The target is a VOC domain-containing protein from Actinomycetes.

Target sequence: MTAPRLHHVVFAVSAERHKKVAQMFTDLGFHLQSAELAELGVTVSLDWDRGIELISPTPGATADVAASVQAFLDSKGDGIYTVVLQVPGAADAEAVAERYGAAIRFRQKLEGGGTHLEEIDLSVLDLPLTLLDTNIP

Starting minibinder: KKELQRKIKSSISILEEVIKIAEESDERNSPEVKLLKKQAEDLRGFAKTLLKQLENGEIEVKDARIIFVYVFAGALKLREIAYEIKERNAQ

Predicted structure:
Amino acid sequence: MTAPRLHHVVFAVSAERHKKVAQMFTDLGFHLQSAELAELGVTVSLDWDRGIELISPTPGATADVAASVQAFLDSKGDGIYTVVLQVPGAADAEAVAERYGAAIRFRQKLEGGGTHLEEIDLSVLDLPLTLLDTNIP
Amino acid sequence: KKELQRKIKSSISILEEVIKIAEESDERNSPEVKLLKKQAEDLRGFAKTLLKQLENGEIEVKDARIIFVYVFAGALKLREIAYEIKERNAQ
């Protein structure tokens, strides 16, 4: 396993500003791939290779992810929604976060086809973090 | 649930396109293209596992939605790489 590293930053942005923010990153040289994920009630623009994700709620969406993003926007405005850290071991990393008083929001894990993913969404020391253990490229 | 199943299947189709591009490339025996093919095959297997568990009710829709984002992002990355290889071989 390699050392931990930053995987990407997720910015929550209002639906109205999404295109402008995406254009700004494109002007900086990022290569965003955009998609409407109707099943999640969000629009995303991704350049995970360069570490950027933008997420916006689809107007009128009520899915859990869309509601969480909207609540963030309502309370804090556009900003950093979570910072995703790739770690060599999700269980060990969770134990570290718990020593610092982490509030675990959810966990999930799946393995299949030579691929695995374990993700732990949390808040610790007032930082919104996601702990990610995966070999998805 | 039914829309998520369609999106996962769409990502599988993207990965199958990547595999086809890798197999048909003039560079198909290079380490770079072999890695692309293996990564696409592995992610396709993961996506099929996710789809199967969703169809069988073995994973909740809300959890599958979150995992799907990783499948989707990986598929788009691999497709970008595949198109770059295809474009440089066409020039």

All structures and binding effects described here are computed, not measured.

## Round 1: L43I

Problem: Is L43I better, worse or the same for binding, compared with the parent (the best design so far, here the starting one)?

Solution: Worse, by prediction. In helix 2, binder Leu43 rests against target Ile136, whereas isoleucine meets target Pro137 instead. Binder Lys7 also loses target Glu39. Branching nearer the backbone may fit this spot less well.

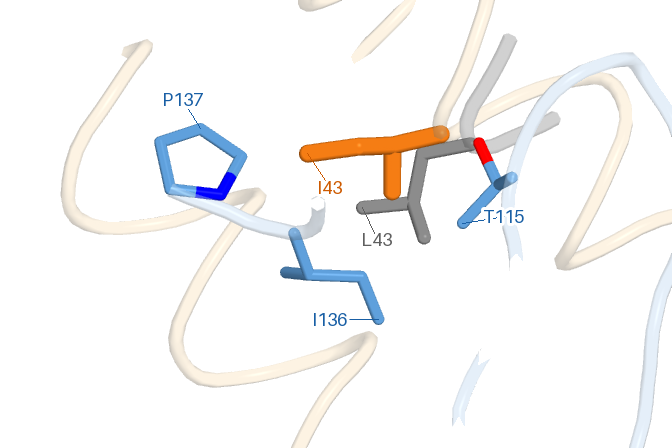
L43I near target Thr115, Ile136 and Pro137, with the old side chain gray, the new one orange and target residues blue. Dashes in these pictures mark polar contacts in a single prediction; the text counts only contacts that most of the models share.

## Round 2: L76Y

Problem: Does L76Y weaken or strengthen association with the target?

Solution: It is predicted to do neither. In helix 3, binder Leu76 only grazes target Gln33. Tyrosine makes fuller contact, and binder Ala73 gains target Leu46, but these additions apparently count for little. The parent stays.

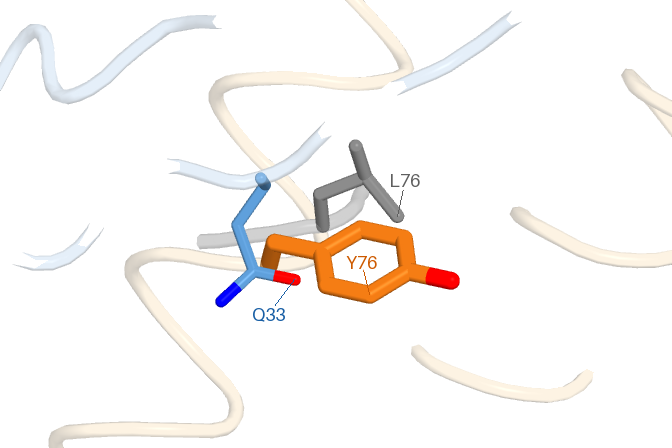
L76Y beside target Gln33.

## Round 3: D42Y

Problem: How does D42Y rate as a modification to binding?

Solution: Most likely harmful, as modelled. Position 42 in binder helix 2 keeps its backbone hydrogen bond to target Thr115, and the ring adds contact with target Gly114. Losing the acidic group may outweigh that gain.

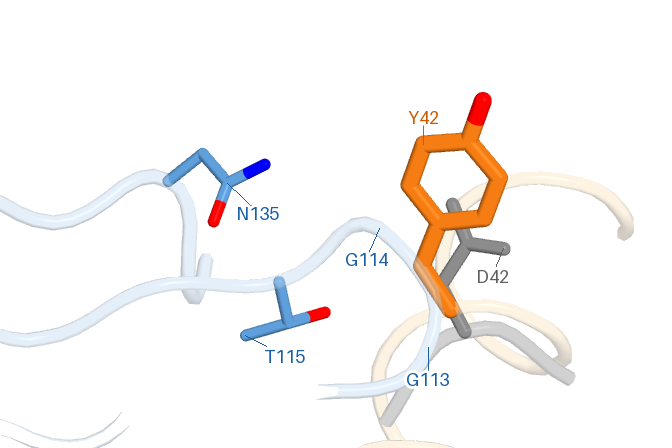
D42Y with target Gly113, Gly114, Thr115 and Asn135.

## Round 4: L43Y

Problem: Would you keep L43Y or drop it?

Solution: Drop it; predicted binding suffers badly. The variant cannot be placed reliably on the target. Tyrosine is probably too bulky for the space binder Leu43 occupies beside target Ile136.

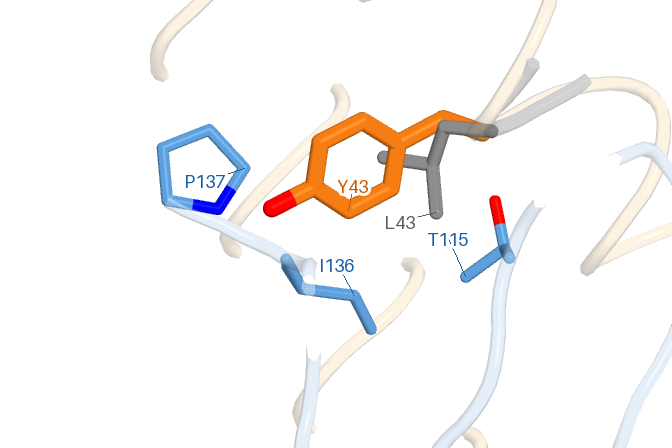
L43Y near target Thr115, Ile136 and Pro137.

## Round 5: F46R

Problem: Is F46R better than the parent, worse or the same?

Solution: Far worse, by prediction. Binder Phe46, in helix 2, nestles among target Leu110, Glu111, Gly112, Thr115, His116, Leu117 and Ile136. With arginine, no dependable binding arrangement emerges, suggesting that a flexible, charged chain cannot replace this aromatic anchor.

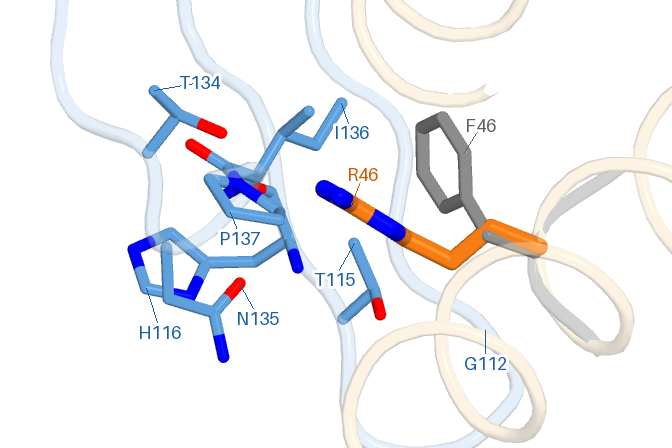
F46R laid onto the parent's pose, with target Gly112, Thr115, His116 and Ile136.

## Round 6: I67Y

Problem: Does I67Y tighten or loosen the association?

Solution: Neither, as computed. Binder Ile67, in helix 3, touches target Gln108 and Leu110. Tyrosine also reaches target Leu117 and hydrogen-bonds to the backbone of target Lys109. Contacts around target Glu39 are reshuffled, with losses that may offset the gains. Isoleucine stays.

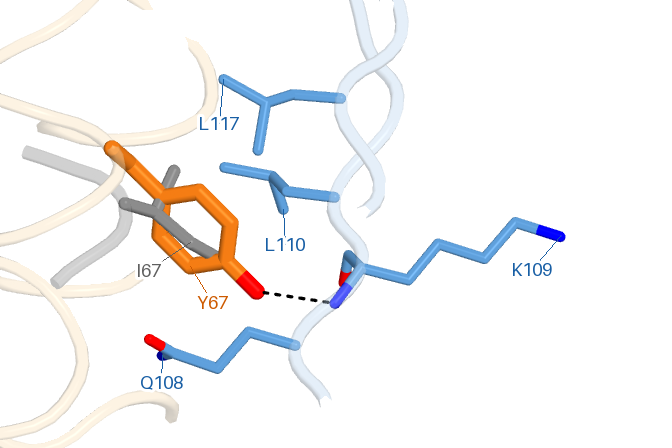
I67Y with target Gln108, Lys109, Leu110 and Leu117.

## Round 7: K77L

Problem: How would you rate K77L?

Solution: Most likely harmful to predicted binding. Binder Lys77, in helix 3, forms a salt bridge with target Asp49 and leans on target Pro137. The leucine variant's placement is uncertain, plausibly because the charge pair is gone.

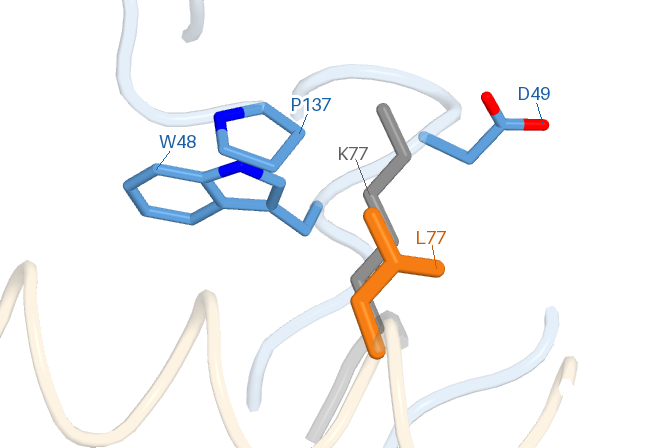
K77L near target Trp48, Asp49 and Pro137.

## Round 8: D42L

Problem: Should D42L be kept or dropped?

Solution: Drop it; binding is expected to suffer. Binder Asp42 bonds through its backbone to target Thr115, while the variant gives no trustworthy structure to compare. As with tyrosine, an uncharged, greasier side chain seems unwelcome here.

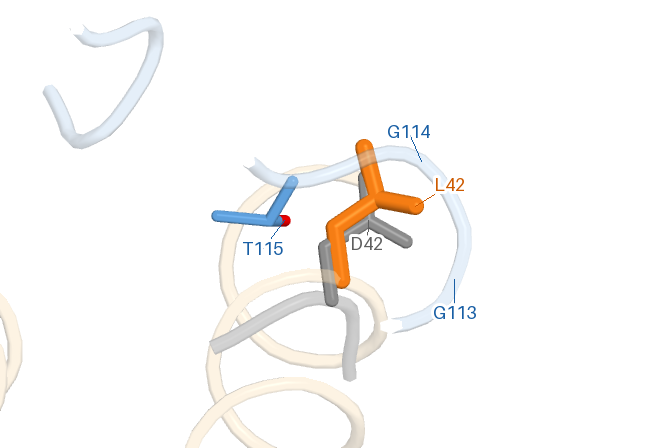
D42L beside target Gly113, Gly114 and Thr115.

## Round 9: D42E

Problem: Does D42E bind better than the parent, worse or the same?

Solution: About the same, by prediction. Glutamate retains the backbone hydrogen bond to target Thr115 and adds contact with the target loop at Gly113 and Gly114. Alongside the tyrosine and leucine results, this suggests that acidic character matters more than extra contact. Binder Asp42 stays.

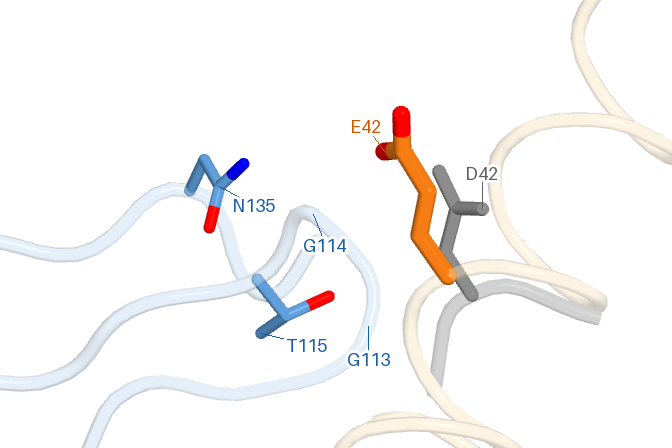
D42E with target Gly113, Gly114, Thr115 and Asn135.

## Round 10: I66R

Problem: Does I66R weaken or strengthen the association?

Solution: It strengthens it, as modelled. Binder Ile66, in helix 3, lies against target Phe106 and Gln108. Arginine keeps the former contact and forms salt bridges with target Glu119 and Asp121. Pairing with these acidic strand residues probably explains the gain. This variant becomes the parent.

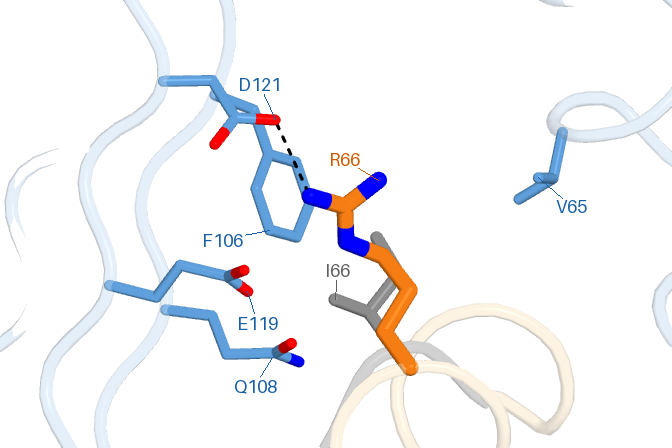
I66R among target Phe106, Gln108, Glu119 and Asp121.

## Round 11: R65F

Problem: How does R65F rate as a substitution?

Solution: Most likely beneficial to predicted binding. Binder Arg65, in helix 3, touches target Glu39 and Leu40 and hydrogen-bonds to the former's backbone. Phenylalanine settles among target Leu37, Leu40, Val42, Val44, Ile55 and Val65. Filling this hydrophobic pocket appears to outweigh the losses, which include binder Tyr70's hydrogen bond to target Glu119. R65F joins I66R in the parent.

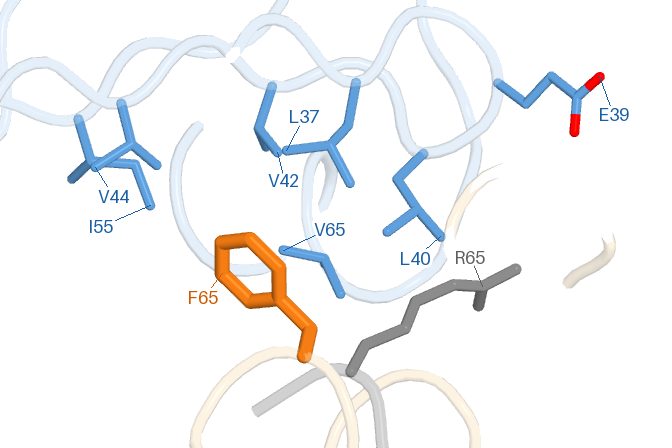
R65F with target Leu37, Glu39, Leu40, Val42, Val44, Ile55 and Val65.

## Round 12: K1S

Problem: Would you keep or drop K1S?

Solution: Keep it; computed binding improves. At the binder's N-terminus, lysine and serine alike only brush target Glu39, so the contacts do not explain the result. K1S is carried forward.

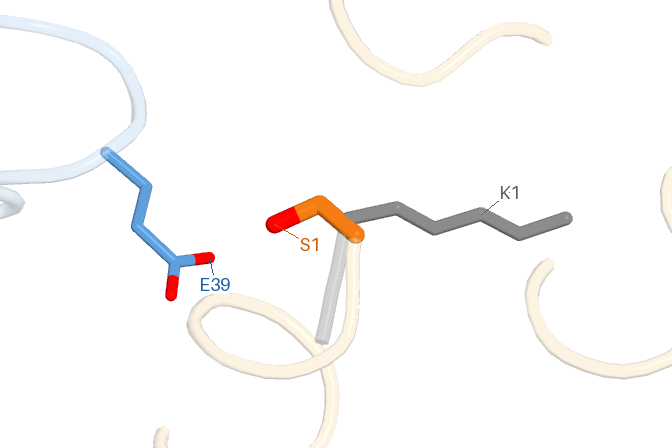
K1S near target Glu39.

## Round 13: Q53K

Problem: Is Q53K better, worse or the same for binding?

Solution: About the same, as modelled. In binder helix 2, lysine meets target Leu110 more fully than glutamine does, but binder Thr49 loses that contact, so the trade may be even. A new backbone hydrogen bond from binder Leu43 to target Thr115 brings no evident benefit. The parent stays.

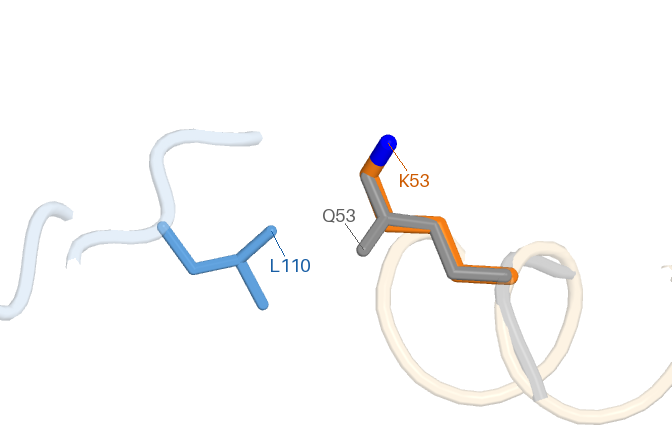
Q53K beside target Leu110.

## Round 14: D63N

Problem: Does D63N strengthen or weaken the association?

Solution: Neither, by prediction. Binder Asp63, in helix 3, touches target Phe106 and makes a backbone hydrogen bond to target Gln108. Asparagine preserves both and also rests on the glutamine, so the charge seems dispensable. The parent is unchanged.

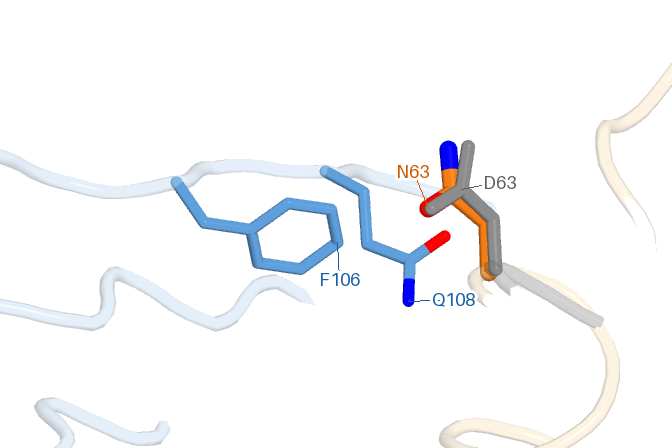
D63N with target Phe106 and Gln108.

## Round 15: T49V

Problem: How would you rate T49V for binding?

Solution: Most likely neutral, as computed. Binder Thr49, in helix 2, sits against target Leu110, while valine only skims target Leu110, Glu111 and Gly112. This contact appears to contribute little. Threonine stays.

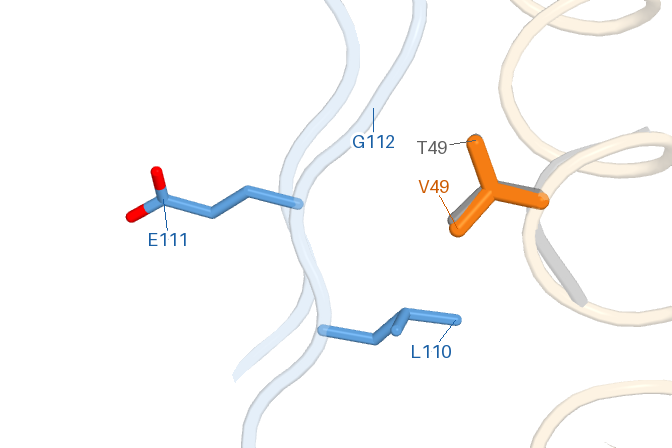
T49V near target Leu110, Glu111 and Gly112.

## Round 16: K62D

Problem: Is K62D one to keep or to drop?

Solution: Either way; predicted binding hardly shifts. Binder Lys62, in helix 3, touches target Asp64. Aspartate hydrogen-bonds to the backbone of target Asp64 and Val65, but brings negative charges together, and binder Arg6 loses its salt bridge to target Glu39. These effects may cancel. The parent keeps lysine.

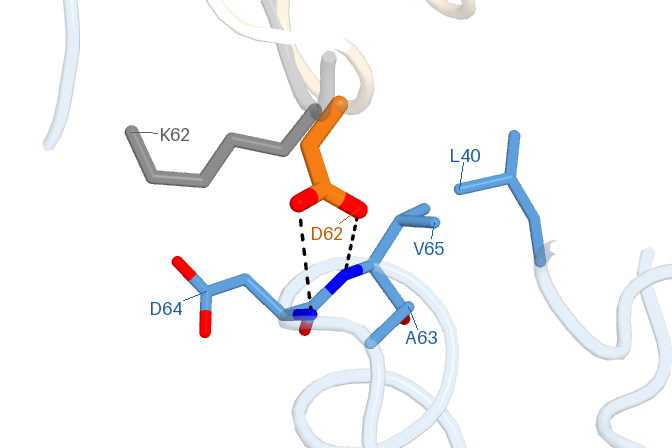
K62D with target Leu40, Ala63, Asp64 and Val65.

## Round 17: D63H

Problem: Compared with the parent, is D63H better, worse or the same?

Solution: About the same, by prediction. Like aspartate and asparagine, histidine contacts target Phe106 and keeps the backbone hydrogen bond to target Gln108, which probably depends little on the side chain. Aspartate stays.

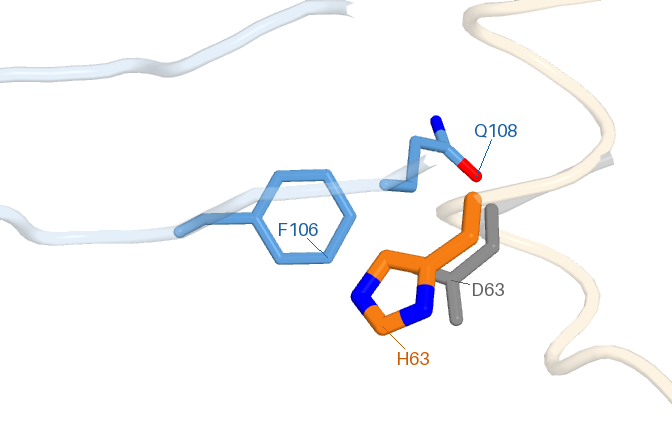
D63H beside target Phe106 and Gln108.

## What the target wants

The best design carries K1S/R65F/I66R and is predicted to bind far better than the starting one.

Final sequence: SKELQRKIKSSISILEEVIKIAEESDERNSPEVKLLKKQAEDLRGFAKTLLKQLENGEIEVKDAFRIFVYVFAGALKLREIAYEIKERNAQ

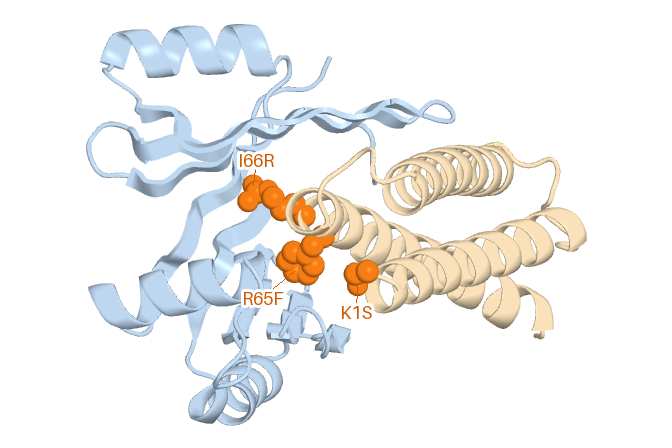
The final complex, with the target pale blue, the binder pale orange and the K1S/R65F/I66R side chains as orange spheres.

The predictions favor aromatic anchors on binder helices 2 and 3. Phe46 lies along the target stretch from Leu110 to Leu117, and Phe65 fills the pocket around target Leu37, Val42 and Ile55. Binder Val69, Tyr70 and Ala73 cover target Trp48, although no round tests them.

They also favor positive charges facing the target's acids: binder Arg66 against target Glu119 and Asp121, and binder Lys77 against target Asp49. Among the residues tried, binder position 42 does best with an acid, position 43 with leucine, and position 1, for unclear reasons, with serine.

The substitutions tried at binder positions 49, 53, 62, 63, 67 and 76 leave predicted binding about level, even when they add contacts. The changes to avoid, on these predictions, are hydrophobic replacements for binder Asp42 or Lys77, a bulky or beta-branched residue at 43, and a charged chain in place of the Phe46 ring.